Walking a minibinder across the surface of an ABC transporter ATP-binding protein

The binder covers a patch of the target that mixes greasy and charged ground: two helices, the edge of a strand and the loops between them. The target is an ABC transporter ATP binding protein, and the sequence shown may be only one domain of it. Proteins of this family use ATP to power transport across membranes. The binder is an 89-residue minibinder made mostly of helices. Every structure and every outcome here is computed, not measured, so any effect on binding is a prediction.

Target sequence: MNSQDVVISLDKINFIVMSGSSQLHILKDISLAIQAGATIAITGASGSGKTSLLNIMAGLDLPTSGQVYYGSQEITRLSEDERAKLRANYVGFIFQSFQLITNLTALENIMLPLEIHHRKDVLSLATYWLDKVGLRDRGEHYPLQLSGGEQQRVAIARAFASAPDVLFADEPTGNLDKKTGQTITDLLFDLNRQHQTTLVIVTHDESLAKRCQLHWPLDDGKLLC

Starting binder sequence: MERLISSLERVVEKAKEEMDEEDFEELYDLAEEFLRELEENKDDFDKVDELFVKFLRKLKKKGKKSNEKYYKFLVNVITVYLFFKIYVR

This is the structural model for those sequences.
């Protein structure tokens, strides 16, 4: 593995939003680089800017100033359409509230992003990933027929199936009881080991954060490295 | 919701520039119906998912495999909706 391969870098990122009539400086002069294959936990108190940082790295929000790079490609100057296409190929997401499309089955939820990649083997690939997350017999179930843990397994399968360069997880066990959360954590890191996917996790859960190679505490919009 | 609607409007405008008038008319009718339904149901995210799946299936039925521009529109719609789900979380 070439440790010089940077998948995402941020250069002097600031993020300022309006709250009523006043400004909030959410992220303050953040520079960082994420190496291919790294596992990173971003921790911090509520309101520290963790989710905003994740959103900016993932190309979901534009910073007020500074640049974001995917490899050597600056994404901050791209149009929204160009960023959306790049995100579709470069990043995957796992969210606290699963974010499954409720009128698609588990299998269909995994298939949908694969259609964006013009894959010819969408059904077979989605079926493979459904099996990898232990839901072989649940493919025709809708999200409302699945437990929270099962829904998160579907979301994990969806995220890994597109083979992203970077996988972002925002509080991936936050809506799960402790036992189920541990099981999901084990699954996530087992799949990460098998596929060497770059993994960036936002969490306040210390047991989850301890599983990552790198820990980046965020306090009042500043990284404490 | 506002971001979803405006993004879909941009996707429709791009399709207008790239497609035959006959194909675009059918597409426009479907897209306009979907956008209206989104506006009417903007606070019910489960209903919005239902509406999206309904729209997606109509597009797939009308999209001929030989019509690359229909397929491109389908991909763009899927991309926009998946990123809307990210923001709703």
């Amino acid at each position: 593995m070439n440790s010089q391969d940077v998948v995402i870098s941020l250069d002097k990122i600031n993020f300022i939003v309006m709250s009523g009539s006043s400004q909030l400086h959410i992220l303050k002069d953040i520079s960082l680089a994420i190496q291919a294959g790294a596992t990173i936990a971003i921790t911090g108190a509520s309101g520290s800017g963790k989710t905003s940082l994740l959103n900016i790295m993932a190309g979901l929000d534009l910073p007020t100033s500074g640049q974001v790079y995917y490899g050597s490609q600056e994404i901050t100057r791209l149009s929204e359409d160009e960023r959306a296409k790049l995100r579709a190929n470069y990043v995957g997401f796992i969210f606290q509230s699963f974010q499954l499309i409720t009128n698609l089955t588990a299998l269909e939820n995994i298939m949908l992003p694969l259609e964006i990649h013009h894959r010819k083997d969408v059904l077979s690939l989605a079926t493979y990933w459904l099996d990898k997350v232990g839901l072989r017999d649940r493919g025709e179930h809708y999200p409302l027929q699945l437990s929270g843990g099962e829904q998160q397994r579907v979301a994990i399968a969806r995220a890994f199936a597109s083979a992203p360069d970077v996988l972002f997880a925002d509080e991936p066990t936050g809506n799960l009881d402790k036992k189920t959360g541990q099981t999901i954590t084990d699954l996530l890191f087992d799949l990460n080991r098998q596929h060497q996917t770059t993994l960036v996790i936002v969490t306040h859960d210390e047991s989850l954060a301890k599983r990552c190679q790198l820990h980046w505490p965020l306090d009042d919009g500043k990284l404490l490295c | 919701m506002e971001r979803l609607i405006s993004s879909l409007e941009r996707v429709v405008e791009k399709a207008k520039e790239e497609m035959d008038e006959e194909d675009f008319e059918e597409l426009y009718d479907l897209a306009e119906e979907f956008l209206r339904e989104l506006e009417e149901n903007k606070d019910d995210f489960d209903k919005v998912d239902e509406l999206f799946v309904k729209f997606l299936r109509k597009l797939k039925k009308k999209g001929k495999k030989s019509n690359e521009k229909y397929y491109k529109f389908l991909v763009n719609v899927i991309t926009v909706y998946l990123f809307f789900k990210i923001y709703v979380r």

On the target, Glu80, Asp81, Glu108 and Glu115 supply negative charge. Leu112 and Ile116 form a greasy stretch on a helix, Phe93 and Phe95 an aromatic one on a strand. The loops add Leu60 and the run from Ile101 to Leu104. The starting binder meets this surface mainly with its third and fourth helices. Each variant below is compared with the parent sequence, the best design up to that point.

1. The first variant carries V53A+Y71R, and it ranks better than the parent sequence. On binder helix 3, Val53 packs against target Asn103 and Leu104, and the smaller Ala53 keeps both contacts. On helix 4, Tyr71 hydrogen-bonds to the backbone of target Glu115 and rests on His118; Arg71 keeps that hydrogen bond and adds a salt bridge to Glu115. A positive side chain facing a glutamate probably helps, though the two edits are not separated. Both carry forward.

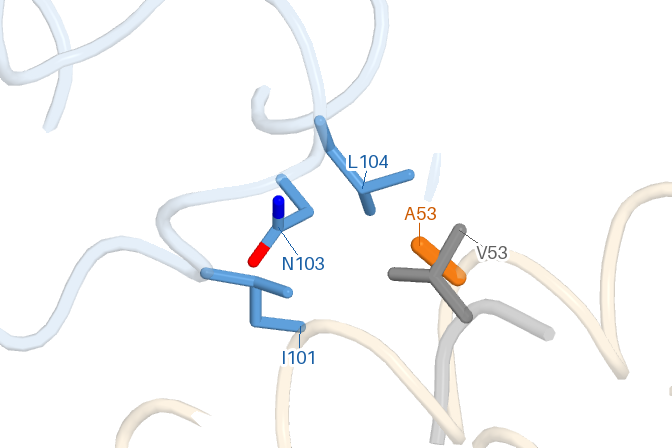
V53A beside target residues Ile101, Asn103 and Leu104, with the old side chain in gray, the new one in orange and the target in blue. Dashes in these pictures mark polar contacts in a single prediction; only those that persist from model to model count as bonds in the text.

2. Next comes A53F+R89V, which ranks far worse. In the parent sequence, Ala53 sits against target Asn103 and Leu104, while Arg89, at the binder's C-terminal end, hydrogen-bonds to Asn55, packs on Phe95 and Gln99, and pairs with Asp170. The variant's predicted placement is too uncertain to read new contacts from. Valine cannot replace arginine's charge, and phenylalanine is much bulkier than alanine, so either edit may be to blame. The parent sequence stays.

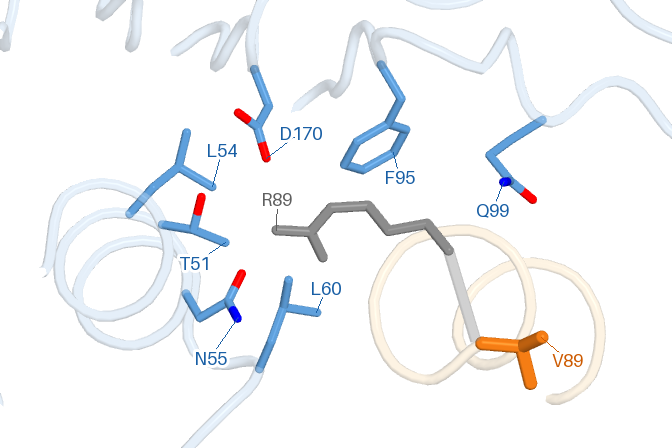
R89V, with the variant laid onto the earlier design's pose, near target residues Thr51, Leu54, Asn55, Leu60, Phe95, Gln99 and Asp170.

3. D49K+Y81D also scores far below the parent sequence. Asp49, on helix 3, hydrogen-bonds to both the side chain and the backbone of target Thr102 and touches Ile101. Tyr81, on helix 4, packs against the same Ile101. The model gives no dependable placement for the variant. One likely factor is that aspartate at 81 puts a charge where an aromatic ring had met a greasy residue. Neither edit is kept.

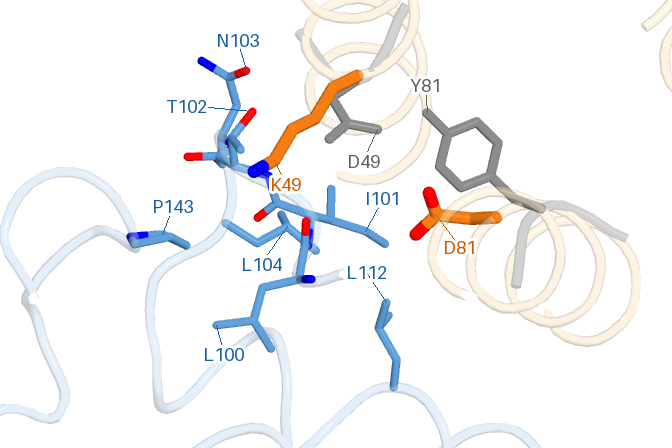
D49K and Y81D, with the variant laid onto the earlier design's pose, near target residues Leu100, Ile101, Thr102, Asn103, Leu104, Leu112 and Pro143.

4. With R3M+K60H, the variant scores about level with the parent sequence. Arg3, on helix 1, forms a salt bridge with target Glu80, and Met3 finds no lasting partner. Lys60, on helix 3, has a salt bridge with Glu115, which His60 replaces with a hydrogen bond. Binder Arg71 loses its own salt bridge to Glu115 as well. These losses would suggest a drop, and the contacts don't explain why none appears. The parent sequence is unchanged.

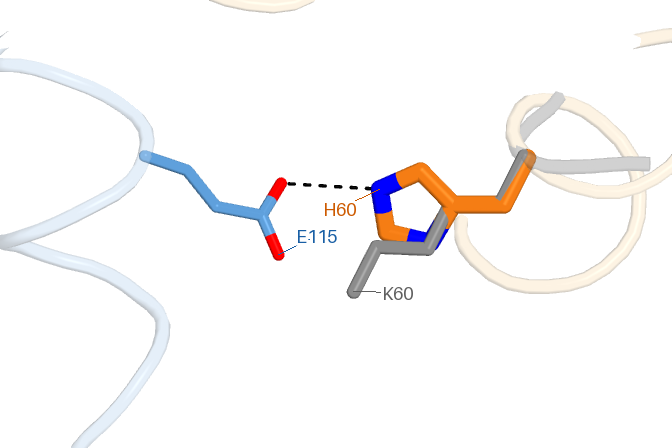
K60H beside target residue Glu115.

5. F52H+K60E ranks far worse, and the binder settles in a different pose. Phe52, on helix 3, packs on target Ile101 in the parent sequence; His52 only grazes Tyr142. Lys60 has its salt bridge with Glu115, whereas Glu60 holds no stable contact. Glutamate would bring negative charge towards a negative target residue, a plausible reason for the shift, but F52H could contribute just as well. Both edits are dropped.

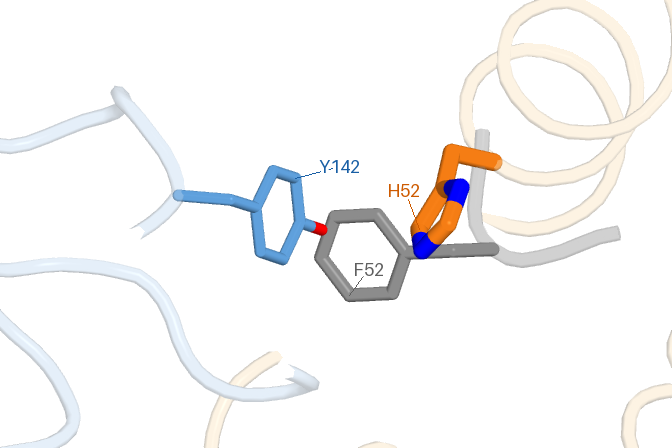
F52H near target residue Tyr142, with the old binder laid onto the new pose.

6. The S7Q+V75G variant scores above the parent sequence. Ser7, on helix 1, has no lasting target contact, and Gln7 manages only a light touch on target Glu80. Val75, on helix 4, packs against Ile116 and His118; Gly75, with no side chain to offer, lies loosely near Glu115 and Ile116. Arg71 also gives up its salt bridge with Glu115. On contacts alone this looks like a loss, so the gain remains unexplained. Both edits carry forward.

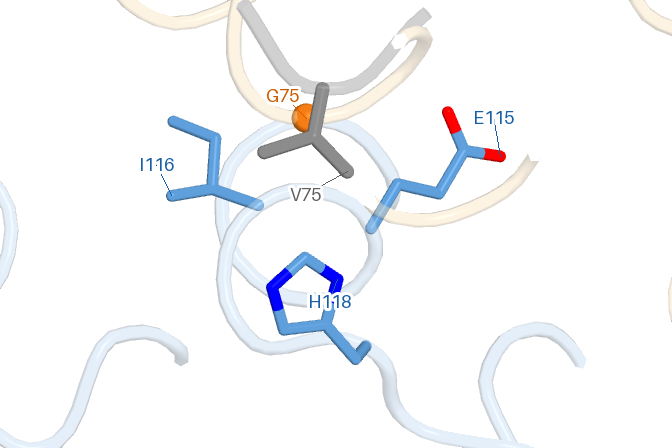
V75G beside target residues Glu115, Ile116 and His118.

7. R3H+Y87K ranks better again. His3 exchanges arginine's salt bridge with target Glu80 for a hydrogen bond. Near the end of helix 4, Tyr87 has no stable contact in the parent sequence, while Lys87 hydrogen-bonds to the backbone of Leu60 and forms a salt bridge with Asp61. Phe52 loses its packing on Ile101. The new charge pairing at 87 is the likelier source of the gain, though the edits were not tested apart. Both become part of the parent sequence.

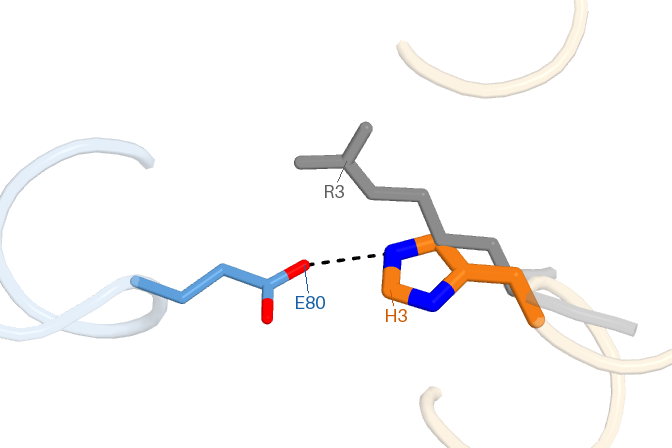
R3H beside target residue Glu80.

8. V11L+V48L+T79Q+K87L comes out about the same as the parent sequence. Positions 11 and 48 have no steady target contact before or after. Thr79, on helix 4, packs on target Ala84; Gln79 instead hydrogen-bonds to that residue's backbone and packs on Ala88 and Ile116. Leu87 loses both of lysine's contacts. On helix 1, His3 and Gln7 lose hydrogen bonds to Glu80, and Arg10 its salt bridge with Asp81, while Phe52 and Leu82 gain packing on Ile101. Gains and losses may roughly cancel. Nothing is carried forward.

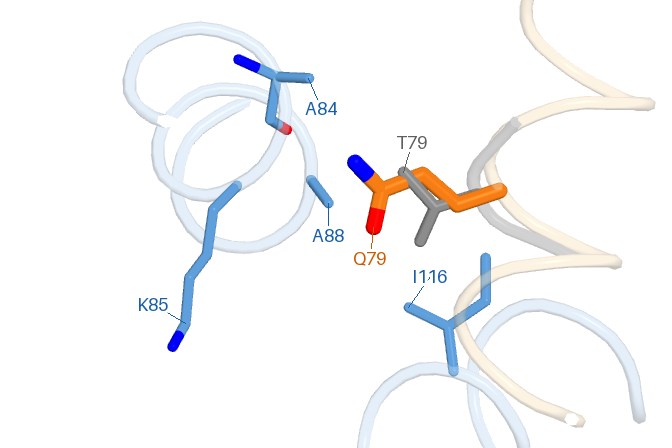
T79Q beside target residues Ala84, Lys85, Ala88 and Ile116.

9. D49M+R71M falls far below the parent sequence. Asp49 again starts with its two hydrogen bonds to target Thr102 and its contact with Ile101, while Arg71 merely brushes Glu115, His118 and Lys120. No trustworthy placement emerges for the variant. Methionine cannot make aspartate's side-chain hydrogen bonds, which may matter more than the loss of Arg71's weak contacts. Both edits are set aside.

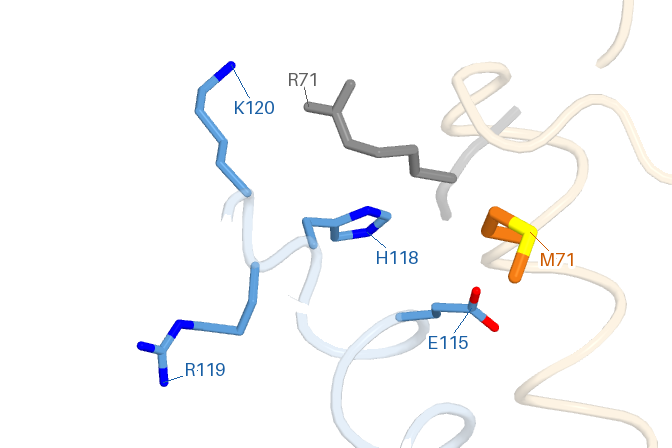
R71M near target residues Glu115, His118, Arg119 and Lys120.

10. The variant with R57L+I86Y scores far below its parent. Arg57, on helix 3, forms a salt bridge with target Glu108 and hydrogen-bonds to the backbone of Asn103; Leu57 has no steady contact. Ile86, on helix 4, packs on Leu60, Phe93 and Phe95. Tyr86 keeps the two phenylalanines, loses Leu60 and reaches Arg158. New packing by Phe52 and Phe83 doesn't rescue the ranking. Losing the charge at 57 is a reasonable suspect, but I86Y is not cleared. The parent sequence stands.

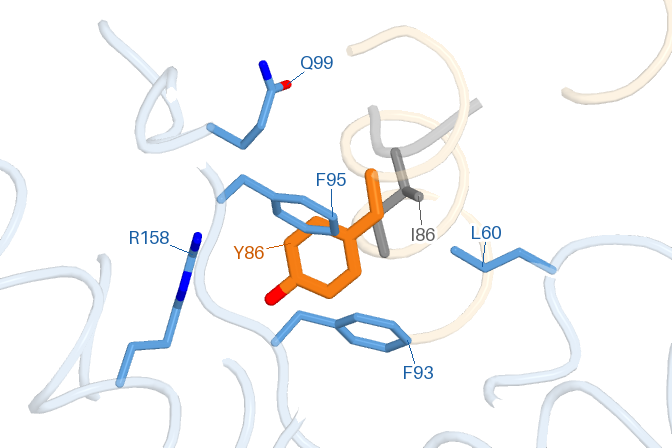
I86Y beside target residues Leu60, Phe93, Phe95, Gln99 and Arg158.

11. Y81M+R89Y ranks worse, though not by the widest margin seen so far. Met81 loses tyrosine's packing on target Ile101. Tyr89 keeps Gln99 and picks up Ser97, but gives up Phe95 and the salt bridge with Asp170. Phe52 and Leu82 now pack on Ile101, and Lys85 on Gln99. An uncharged tyrosine cannot replace arginine's salt bridge, which may account for part of the drop. Neither edit is kept.

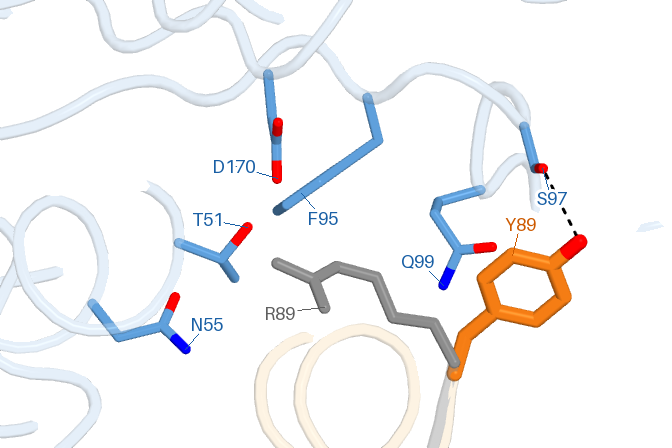
R89Y beside target residues Thr51, Asn55, Phe95, Ser97, Gln99 and Asp170.

12. L56A+G75Q ranks far worse. Leu56, on helix 3, packs on target Leu104, a contact the short Ala56 loses. Gln75 actually gains: it hydrogen-bonds to His118 and to the backbone of Glu115, and packs on Ile116 and His118. Phe52 also gains packing on Ile101 and Leu112. The lost greasy contact at 56 is therefore one suspect, but the contacts cannot settle the matter. The parent sequence remains.

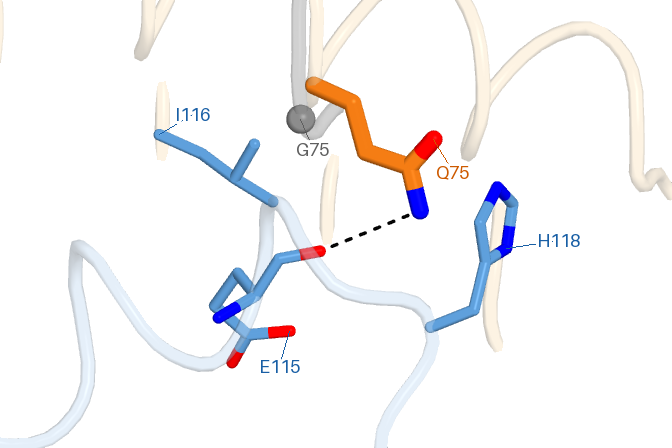
G75Q beside target residues Glu115, Ile116 and His118.

13. E50K+E68D+F83N+I86L scores above the parent sequence. On helix 3, residue 50 keeps its backbone hydrogen bond to target Asn103, and Lys50 adds packing there. Residue 68 touches nothing steadily in either form. On helix 4, Phe83 packs on Leu60 and Arg87, whereas Asn83 hydrogen-bonds to Glu80 and Arg87 and packs on Ala84. Leu86 keeps all of isoleucine's contacts. Lys87 loses its salt bridge with Asp61. A polar side chain between charged residues may suit position 83, but four edits share the credit. All four carry forward.

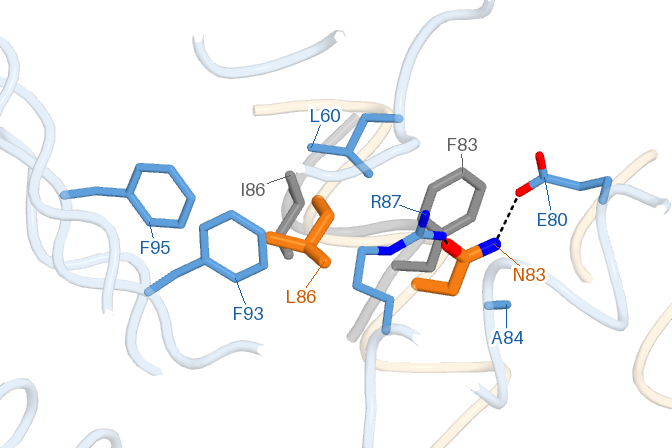
F83N and I86L beside target residues Leu60, Glu80, Ala84, Arg87, Phe93 and Phe95.

14. R57E+I78L+L82V+N83G ranks far worse. In the parent sequence, Arg57 pairs with target Glu108, Ile78 packs on Leu112, Glu115 and Ile116, Leu82 packs on Ile101 and Leu112, and Asn83 hydrogen-bonds to Glu80 and Arg87. The variant has no reliable predicted placement. Glutamate at 57 would set negative against negative, a likely contributor, though the other three edits cannot be excused. None is carried forward.

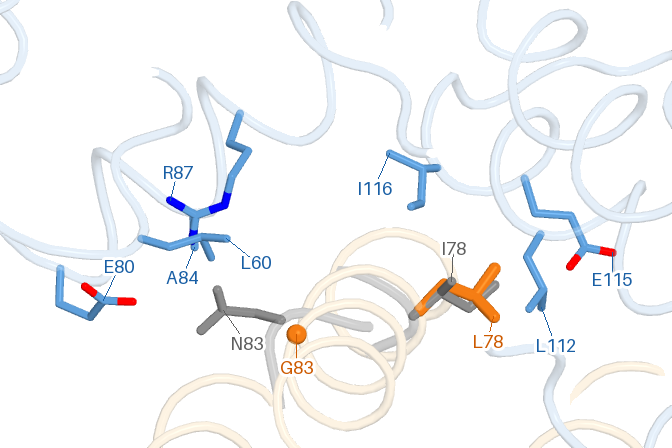
I78L and N83G, with the variant laid onto the earlier design's pose, near target residues Leu60, Glu80, Ala84, Arg87, Leu112, Glu115 and Ile116.

15. K60R+K62E ranks about the same as the parent sequence. Arg60 keeps lysine's salt bridge with target Glu115, adds one with Glu108 and packs on Met111. Position 62 has no steady contact either way. Asp49, however, loses both hydrogen bonds to Thr102, which may offset the gain at 60. The parent sequence is left as it was.

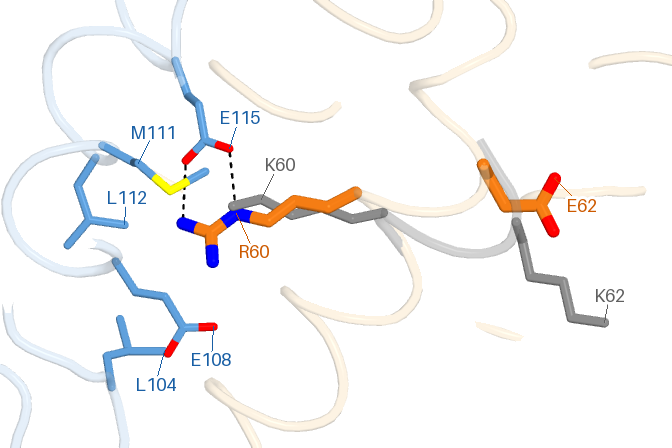
K60R and K62E near target residues Leu104, Glu108, Met111, Leu112 and Glu115.

The best design overall is therefore the variant from paragraph 13, which ranks far better than the starting binder and has a confidently predicted interface.

Final binder sequence: MEHLISQLERVVEKAKEEMDEEDFEELYDLAEEFLRELEENKDDFDKVDKLFAKFLRKLKKKGKKSNDKYRKFLGNVITVYLNFKLKVR

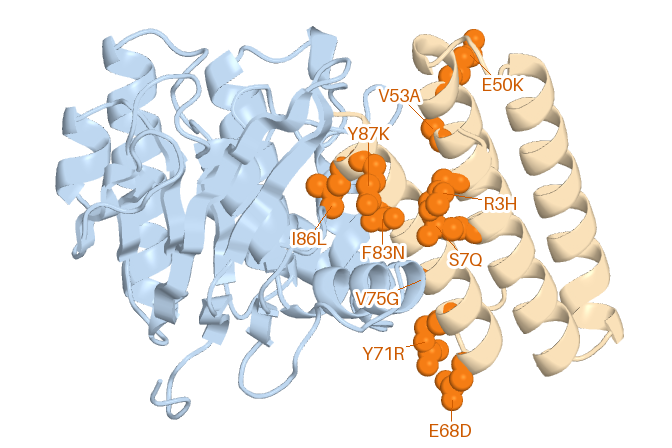
The whole final complex, with the target in pale blue, the binder in pale orange and the side chains that differ from the start as orange spheres.

What this target wants from a binder, as far as the predictions go, is positive charge over its acidic helices and greasy side chains over its hydrophobic patches. Binder position 57 favors arginine, facing Glu108: leucine and glutamate both appear in variants that rank far worse. Position 60 accepts lysine, arginine or histidine near Glu115, while glutamate appears in a failure. Arginine at 89 is favored over valine or tyrosine.

Asp49 looks valuable beside Thr102, since lysine and methionine there both accompany steep drops. Tyr81 suits Ile101 better than aspartate or methionine seems to. Leu56, Ile78 and Leu82 supply greasy contacts worth keeping, and position 86 takes isoleucine or leucine over Leu60 and the two phenylalanines. Position 53 favors a small residue, and asparagine works at 83.

Some positions are more forgiving. Position 3 changes without visible harm, and lysine at 87 gains contacts, yet a variant with leucine there holds level. Glycine at 75 sits in a better-ranked variant for reasons the contacts don't show.

The predictions favor avoiding negative charge facing Glu108 or Glu115, and bulk at position 53. Because every variant combined edits, these are leanings about single positions, not proofs.